A tyrosine on one helix of adenosylcobinamide kinase, from Actinomycetes, sits amid a site where small hydrophobic patches alternate with acidic side chains. This enzyme is the target, and the binder is a nanobody. The structures described here are computed, and calculation rather than experiment decides whether each mutation strengthens binding, weakens it or leaves it unchanged.

Target sequence: MKVLVTGGVRSGKSMHAEALLAPYDEVTYVAPGPVRDDADWAARVAAHQARRPVSWTTLETGDLVHALRRPGPVLVDCLGTWLTRFVDDAAMWDARVEDVGAYVEEEVDAAVRSMGDDVVLVTNEVGFGVVPEHRSGRVFRDLLGTVNQRFAAACDEVHLVVAGRVLKL

Starting nanobody: QWQLVESGGGLVQAGGSLRLSCTASGFTFSEHNMGWYRQTAGNEREWVAFIIPSGFTIYADSVKGRFTISRDNAKNTVYLQMNSLKPEDTAVYYCAAIDLANGLTSWGQGTPVTVSS

Modelled complex:
Amino acid sequence: MKVLVTGGVRSGKSMHAEALLAPYDEVTYVAPGPVRDDADWAARVAAHQARRPVSWTTLETGDLVHALRRPGPVLVDCLGTWLTRFVDDAAMWDARVEDVGAYVEEEVDAAVRSMGDDVVLVTNEVGFGVVPEHRSGRVFRDLLGTVNQRFAAACDEVHLVVAGRVLKL
Amino acid sequence: QWQLVESGGGLVQAGGSLRLSCTASGFTFSEHNMGWYRQTAGNEREWVAFIIPSGFTIYADSVKGRFTISRDNAKNTVYLQMNSLKPEDTAVYYCAAIDLANGLTSWGQGTPVTVSS
């Protein structure tokens, strides 16, 4: 079963995503965002790890294609931090949205083709808020919307989490 | 250690052609996104072209139709064929390899290209 879990900041989407895979003994948990070198970040990472079963493997990588090819269930948390890292690594925030979009879409399409049978993807909902003033914020919002649509089309279910409550779409 | 070595730069008249090469070592070349960037004095590096492992290519608008990126995985080499060169293409050209797993970008030393009127 392939599920996209979306919602706002502090919506409970990560806890819901983990609960969907809780029946499995062995899950690859993918943390695709940037790694920070400070004590607050380390404490947050440790708290998240303590919440998960010890049998789950944490993989810190921005390479979604490789991560999704791993055998067994995969949990990606989250696509928003992945997208930031992917564009940062290519230094493409100042490129035209269409060009960055094409680059992002090719990687997303490859990642979708790499998904196994049991995948949960966590992302952020975009498009209901005020349009950002800064160009990089507008570019991010547009790209993540497209990323979410591409992954959602490949999933069996989309779950919206609002204030800890789940709406199955 | 990832290493990238560019070559093929030089002086060329407007309308002319050059082919840049970038030989890579220290990583599994065929599995990585490769790109070309360029930089003029006093400016940030700008993206020119990318090629990903599947062979998909993408170009900046300023070079579309004139430049072609390609890769030879057997030789661990990425190429930039530059045709119909303009004075505005004058820059130092850099090869880049993106380490998606570690969130790092490796750069070559650059190869200068000068396009005269």
């Amino acid at each position: 079963m392939k599920v996209l879990v979306t919602g706002g900041v502090r919506s409970g989407k990560s806890m819901h995503a983990e609960a969907l895979l809780a029946p499995y003994d062995e899950v690859t948990y993918v943390a695709p965002g940037p790694v920070r070198d400070d004590a607050d970040w380390a404490a947050r990472v440790a708290a998240h790890q303590a919440r998960r079963p010890v049998s789950w493997t944490t993989l810190e990588t921005g390479d979604l294609v490789h991560a999704l090819r791993r055998p067994g269930p995969v949990l990606v948390d989250c696509l928003g931090t992945w997208l930031t890292r992917f564009v940062d690594d290519a230094a493409m925030w100042d490129a035209r949205v269409e060009d960055v979009g094409a680059y992002v879409e090719e990687e997303v399409d490859a990642a979708v083709r790499s998904m196994g049978d049991d995948v949960v993807l966590v992302t952020n909902e975009v498009g209901f808020g005020v349009v950002p003033e800064h160009r990089s914020g507008r570019v991010f919002r547009d790209l993540l919307g497209t990323v979410n649509q591409r992954f959602a089309a490949a999933c069996d279910e989309v779950h919206l989490v609002v204030a800890g409550r789940v709406l199955k779409l | 250690q990832w290493q990238l070595v560019e070559s093929g730069g030089g002086l060329v008249q407007a309308g002319g052609s050059l082919r840049l090469s970038c030989t890579a070592s220290g990583f599994t070349f065929s599995e990585h996104n490769m790109g070309w960037y360029r930089q003029t004095a006093g400016n940030e590096r700008e993206w020119v072209a990318f090629i990903i492992p599947s062979g998909f290519t993408i170009y900046a608008d300023s070079v579309k139709g004139r430049f072609t990126i390609s890769r030879d995985n057997a030789k661990n080499t990425v190429y930039l064929q530059m045709n119909s060169l303009k004075p505005e293409d004058t820059a130092v050209y850099y090869c880049a390899a993106i380490d998606l797993a570690n969130g790092l970008t490796s750069w070559g030393q650059g190869t200068p290209v000068t396009v005269s009127s």

Residues are numbered sequentially along each chain, without an antibody numbering scheme. In the starting model, the target's Tyr103 forms a hydrogen bond with the binder's Asn33 in CDR1 and lies against Phe50 and Ile52 in CDR2. CDR3 reaches toward target Gly62 and the stretch from Arg85 to Ala90, while the framework covers target Ala90, Met92 and Asp99. Each mutant is compared with the parent sequence, the best design up to that point, and only a mutant that improves on it is carried forward.

The first mutant changes the binder's phenylalanine 56 to proline and is predicted to be damaging. In the parent sequence, this CDR2 ring rests on target Ala102 and Glu106; with proline, the nanobody cannot be placed reliably. Proline offers less surface and constrains the backbone, either of which could contribute.

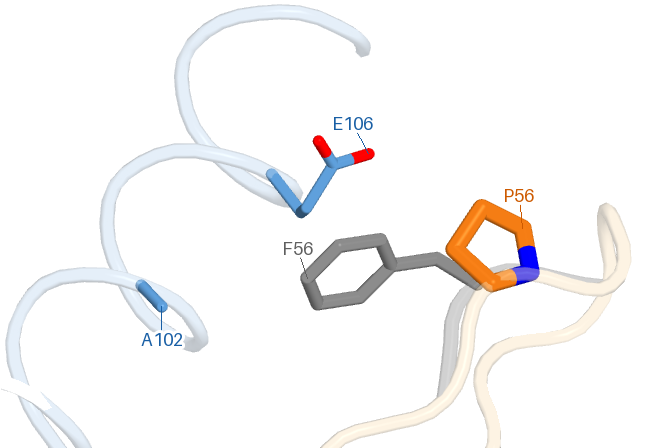
Phenylalanine 56 to proline is overlaid on the parent pose near target Ala102 and Glu106, with the old side chain gray, the new one orange and target residues blue. In every panel, a dashed line is a polar contact in that particular model; the text counts only contacts that most of the models share.

In CDR1, changing asparagine 33 to tyrosine is predicted to be severely damaging. The asparagine forms a hydrogen bond with target Tyr103, whereas the mutant has no well-defined binding mode. A bulky ring probably cannot fit where the short amide meets its partner.

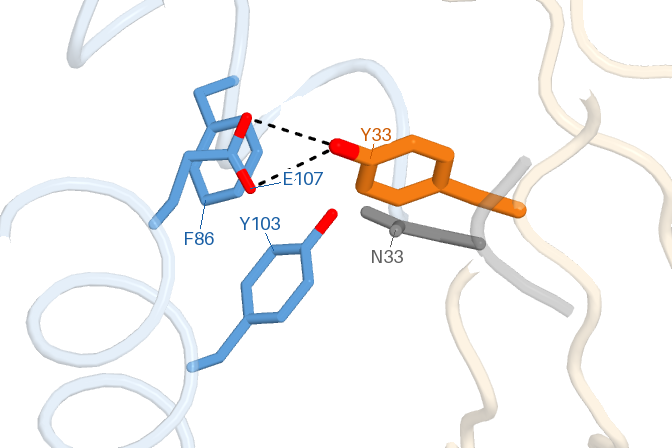
Asparagine 33 to tyrosine is shown with target Phe86, Tyr103 and Glu107.

The CDR3 mutation leucine 104 to valine is predicted to be highly damaging. The leucine only grazes target Asp89, so its contacts do not explain why the mutant lacks a dependable pose. Valine branches close to the backbone and may alter the shape of the loop.

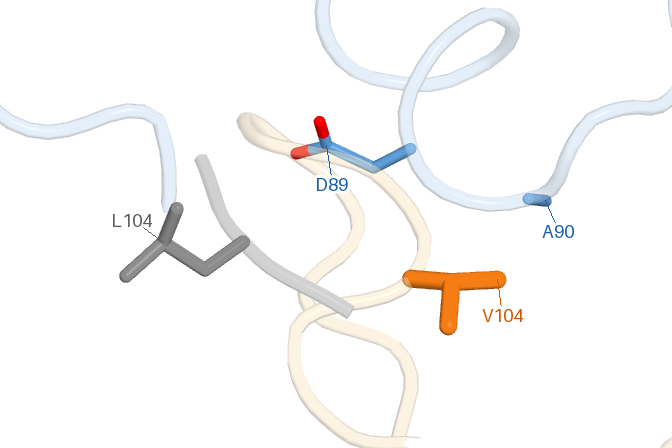
Leucine 104 to valine is overlaid on the parent pose beside target Asp89 and Ala90.

Changing isoleucine 98 to glutamine, also in CDR3, is predicted to do severe damage. The isoleucine lies against target Asp89 and Ala90, and no convincing complex emerges with glutamine. A polar amide is presumably a poor partner for the alanine's methyl group.

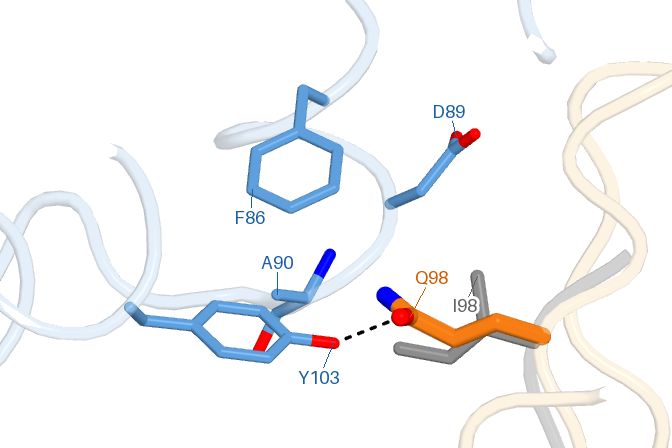
Isoleucine 98 to glutamine appears among target Phe86, Asp89, Ala90 and Tyr103.

The CDR3 mutation leucine 104 to arginine is predicted to be advantageous. Like leucine, arginine makes only a glancing contact with target Asp89, so no new bond accounts for the gain. A flexible, positive side chain may simply suit this acidic neighborhood. Arg104 becomes part of the parent sequence.

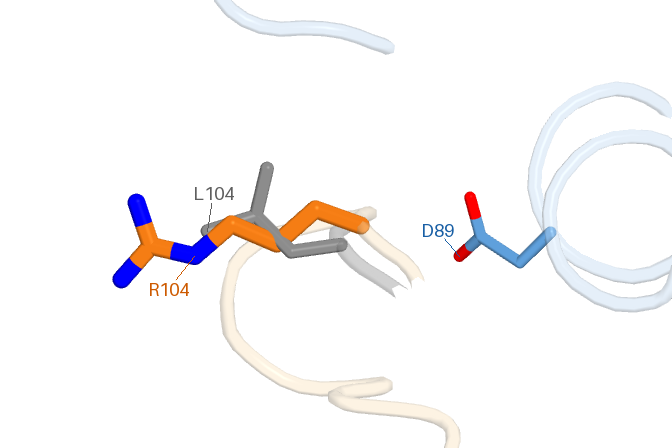
Leucine 104 to arginine is shown beside target Asp89.

A triple mutant combines phenylalanine 50 to serine in CDR2 with isoleucine 98 to arginine and asparagine 102 to glutamate in CDR3. It is predicted to be severely damaging, and its placement is uncertain. In the parent sequence, the phenylalanine covers target Ala90, Met92 and Tyr103, the isoleucine meets Asp89 and Ala90, and the asparagine brushes Arg85. Losing two hydrophobic side chains is a plausible cause, but the three effects cannot be separated.

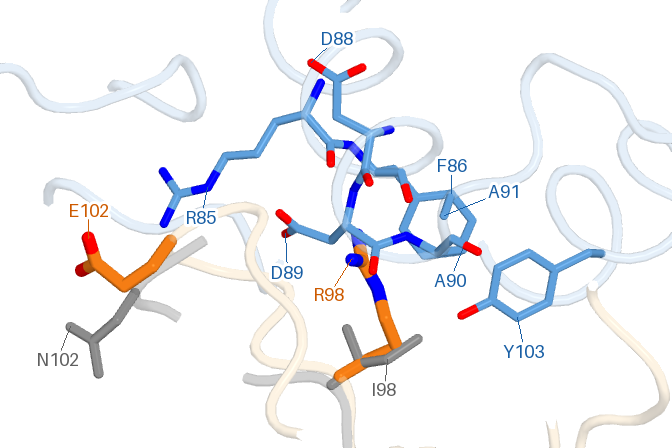
Isoleucine 98 to arginine and asparagine 102 to glutamate are overlaid on the parent pose near target Arg85, Asp89 and Ala90.

Mutating alanine 101 to leucine in CDR3 is predicted to be strongly damaging. The alanine's backbone forms a hydrogen bond with target Arg85, while leucine merely skims Glu60, Thr61, Asp63 and Arg85. The neighboring binder residue, Leu100, also loses its backbone hydrogen bond to target Gly62. The larger side chain seems to push the loop out of position, showing how a side-chain change can cost main-chain interactions.

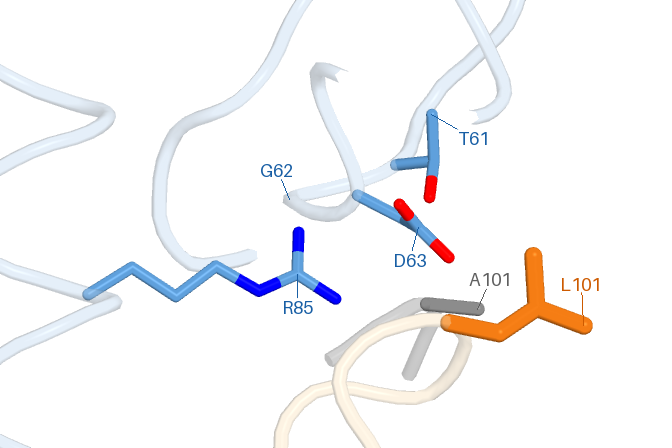
Alanine 101 to leucine is drawn with target Thr61, Gly62, Asp63 and Arg85.

One position earlier, leucine 100 to asparagine is predicted to be tolerated, with essentially no net change. The backbone hydrogen bond to target Gly62 and the contact with Phe86 survive, while packing against Asp63 gives way to a backbone hydrogen bond with Arg85. Elsewhere, binder Asn33 settles against target Tyr103, and the backbone of binder Ala101 bonds to target Thr61. Backbone placement appears to matter more here than hydrophobicity. With no clear gain, the parent sequence keeps leucine.

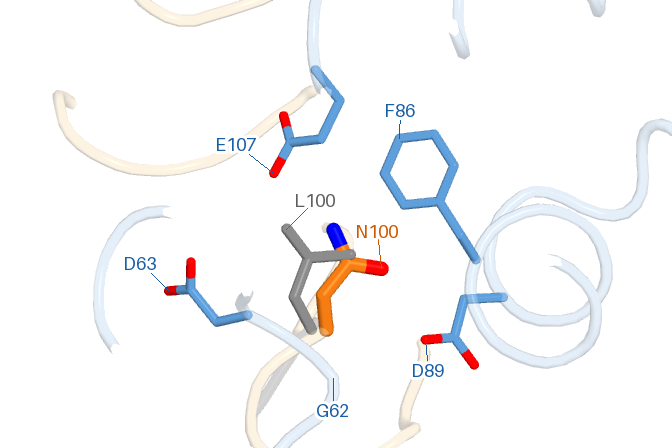
Leucine 100 to asparagine is shown near target Gly62, Asp63 and Phe86.

For isoleucine 98 to threonine in CDR3, the predicted effect is very damaging. Isoleucine contacts target Asp89 and Ala90, but with threonine the binding mode is unresolved. Threonine shares isoleucine's branching but is smaller and more polar, so this result and the glutamine mutant together suggest a need for nonpolar bulk.

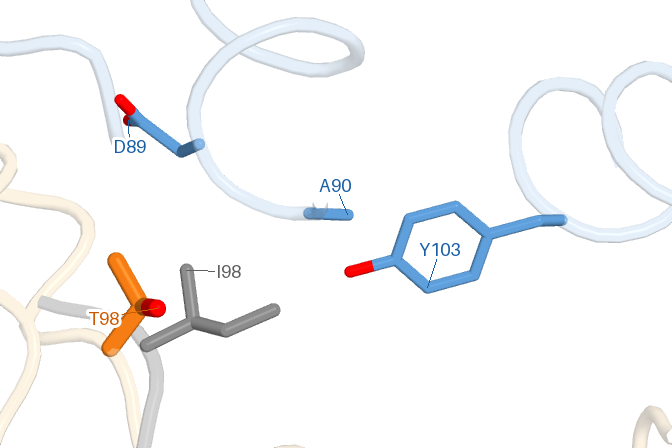
Isoleucine 98 to threonine appears with target Asp89, Ala90 and Tyr103.

Back in CDR2, phenylalanine 56 to arginine is predicted to be severely damaging. The ring leans on target Glu106 in the parent sequence, and although arginine could in principle pair with that glutamate, the mutant finds no reliable orientation. This part of the helix may serve mainly as a packing surface, despite its charge.

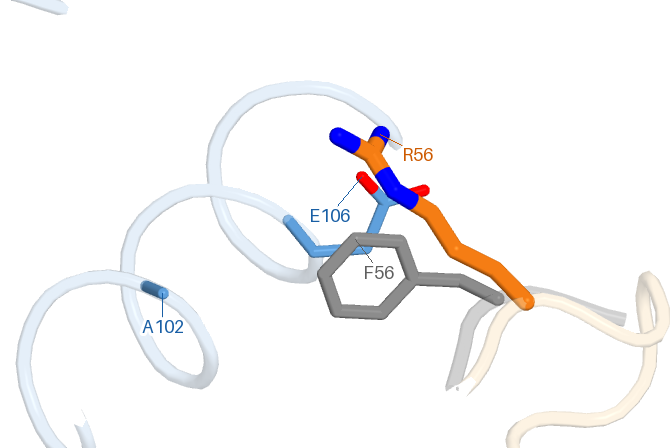
Phenylalanine 56 to arginine is superimposed on the parent pose by target Ala102 and Glu106.

Together, the binder mutations phenylalanine 56 to proline, isoleucine 58 to glutamate and isoleucine 98 to alanine are predicted to be highly damaging. The original residues meet target Glu106, Asp99 and the Asp89–Ala90 pair, respectively, and the mutant yields no trustworthy complex. Lost packing and repulsion between the new glutamate and target Asp99 could both contribute.

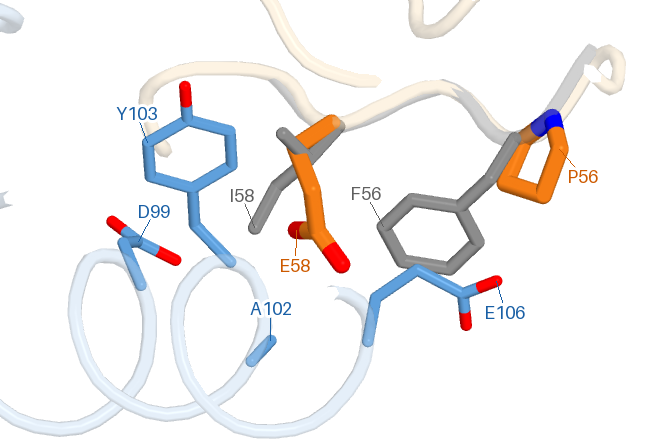
Isoleucine 58 to glutamate and phenylalanine 56 to proline are overlaid on the parent pose along target Asp99, Ala102, Tyr103 and Glu106.

Another mutant joins isoleucine 52 to leucine in CDR2 with aspartate 99 to glutamate and leucine 100 to glutamate in CDR3. The combination is predicted to be severely damaging and leaves the pose undetermined. In the parent sequence, the isoleucine contacts target Tyr103 and Glu106, the aspartate grazes Asp89, and the leucine bonds to Gly62 while resting on Asp63 and Phe86. Added negative charge beside target Asp63 may be unfavorable, though none of these mutations is tested alone.

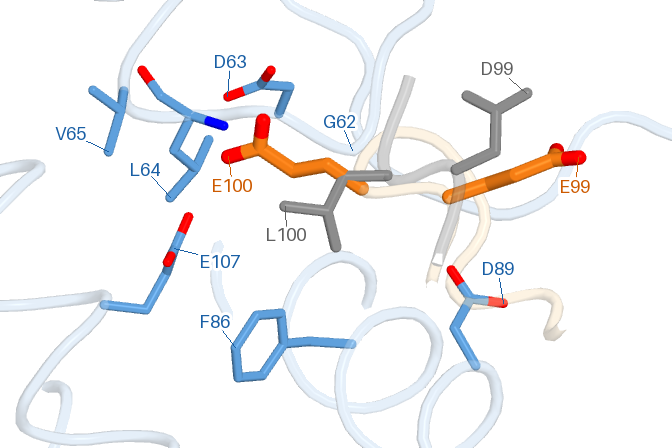
Leucine 100 to glutamate and aspartate 99 to glutamate are superimposed on the parent pose near target Gly62, Asp63, Phe86 and Asp89.

Within CDR3, combining isoleucine 98 to methionine, alanine 101 to threonine and asparagine 102 to glutamate is predicted to be damaging. Methionine only brushes target Asp89 and Tyr103, whereas isoleucine sits firmly against Asp89 and Ala90. Threonine keeps the backbone hydrogen bond to target Arg85, and glutamate turns a marginal contact with that arginine into a backbone hydrogen bond. Looser packing may outweigh the added bond, but blame cannot be assigned to one mutation.

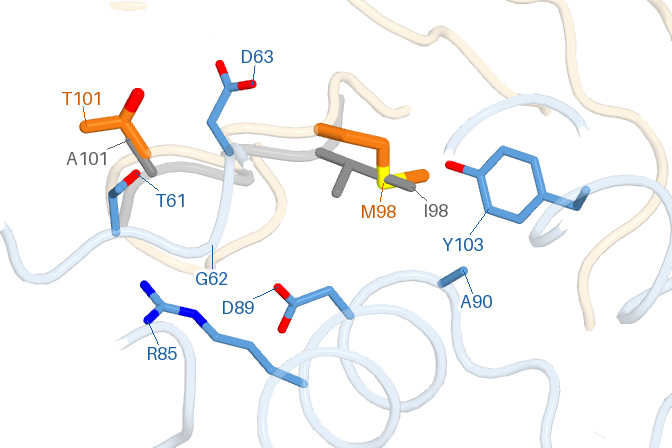
Alanine 101 to threonine and isoleucine 98 to methionine are shown with target Arg85, Asp89, Ala90 and Tyr103.

The CDR2 mutation phenylalanine 56 to isoleucine is predicted to be highly damaging. Phenylalanine rests against target Glu106, while the mutant cannot be positioned with any certainty. Hydrophobicity alone seems insufficient: isoleucine, like proline and arginine, lacks an aromatic ring to lay along the helix.

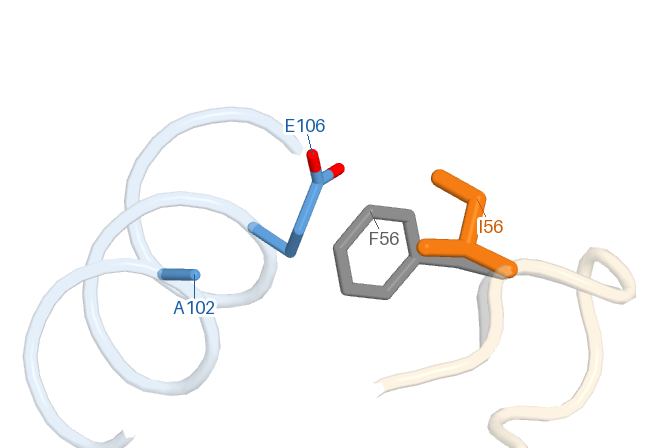
Phenylalanine 56 to isoleucine is drawn beside target Ala102 and Glu106.

Changing isoleucine 58 to leucine in CDR2 is predicted to be advantageous. Isoleucine contacts target Asp99, whereas leucine also reaches Ala102 and Tyr103. The two side chains are the same size, so moving the branch outward probably improves the fit to the helix, even though binder Trp47 no longer rests on target Ala95. Leu58 joins Arg104 in the parent sequence.

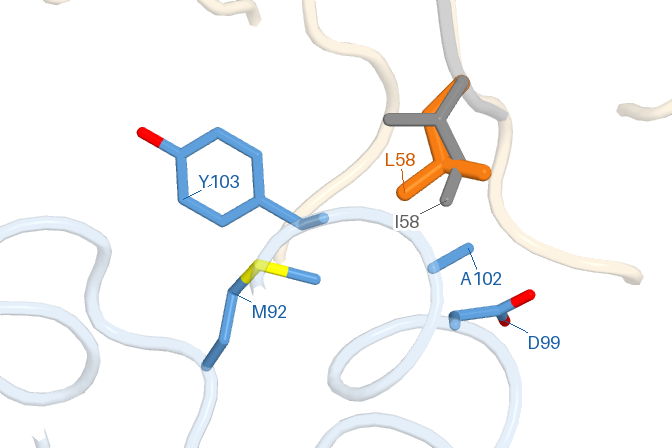
Isoleucine 58 to leucine is shown with target Met92, Asp99, Ala102 and Tyr103.

In CDR3, glycine 103 to glutamate is predicted to be severely damaging. The glycine lies just within reach of target Arg85 and Asp89, and the mutant has no clear pose. Glutamate may crowd this spot, repel the aspartate, or both.

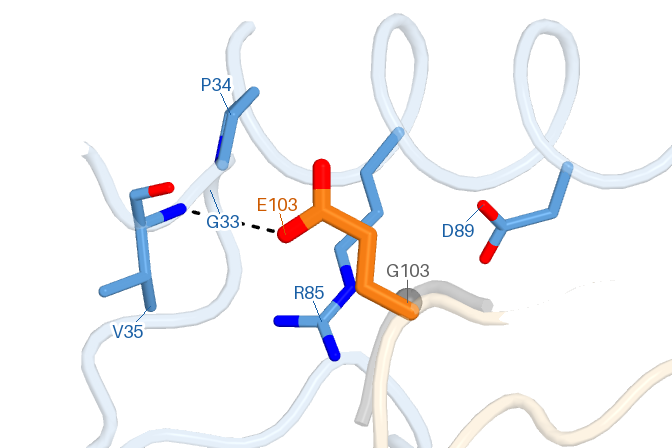
Glycine 103 to glutamate appears near target Pro34, Val35, Arg85 and Asp89.

A triple mutant combines phenylalanine 56 to tryptophan in CDR2 with asparagine 102 to arginine and glycine 103 to serine in CDR3. It is predicted to be advantageous. Where phenylalanine meets target Glu106, tryptophan spans Ala102, Tyr103 and Glu106. The new arginine gives up asparagine's backbone hydrogen bond to target Arg85 and finds no consistent partner, while serine keeps glycine's light contacts with target Arg85 and Asp89 and also grazes Gly62. Broader aromatic packing is a plausible explanation, but no mutant isolates it. All three mutations are carried forward.

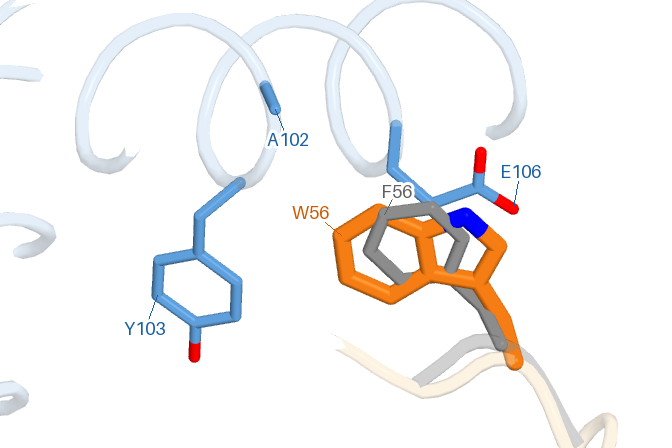
Phenylalanine 56 to tryptophan is shown with target Ala102, Tyr103 and Glu106.

This last mutant is the best of the series. It differs from the starting nanobody by Trp56, Leu58, Arg102, Ser103 and Arg104, a set predicted to be highly advantageous, and its interface is modelled with confidence.

Final nanobody: QWQLVESGGGLVQAGGSLRLSCTASGFTFSEHNMGWYRQTAGNEREWVAFIIPSGWTLYADSVKGRFTISRDNAKNTVYLQMNSLKPEDTAVYYCAAIDLARSRTSWGQGTPVTVSS

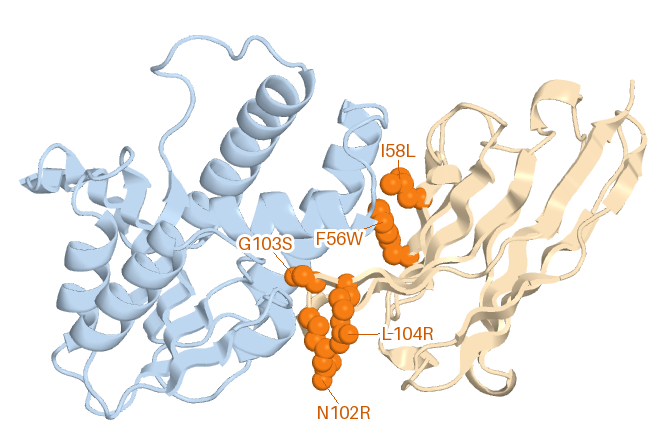
The whole final complex is shown with the target pale blue, the binder pale orange and the side chains that differ from the start as orange spheres.

The predictions favor a binder that surrounds target Tyr103 with closely fitting side chains: a short hydrogen-bonding amide at binder position 33, aromatic rings at 50 and 56, isoleucine at 52 and leucine at 58. Against target Asp89 and Ala90, they favor the nonpolar bulk of binder Ile98, since every mutant that replaces it fares worse. The framework supports these contacts, with binder Tyr37 on target Ala90, binder Trp47 on target Met92 and Asp99, and a salt bridge from binder Asp61 to target Arg96.

In CDR3, the models favor a backbone that can hydrogen-bond to target Gly62, with leucine or asparagine at binder position 100, a small residue at 101 and arginine at 104. They argue against bulky side chains at binder positions 33 and 101, nonaromatic residues at 56, polar residues at 98, valine at 104, and new glutamates facing the target's acidic side chains, most clearly at binder position 103.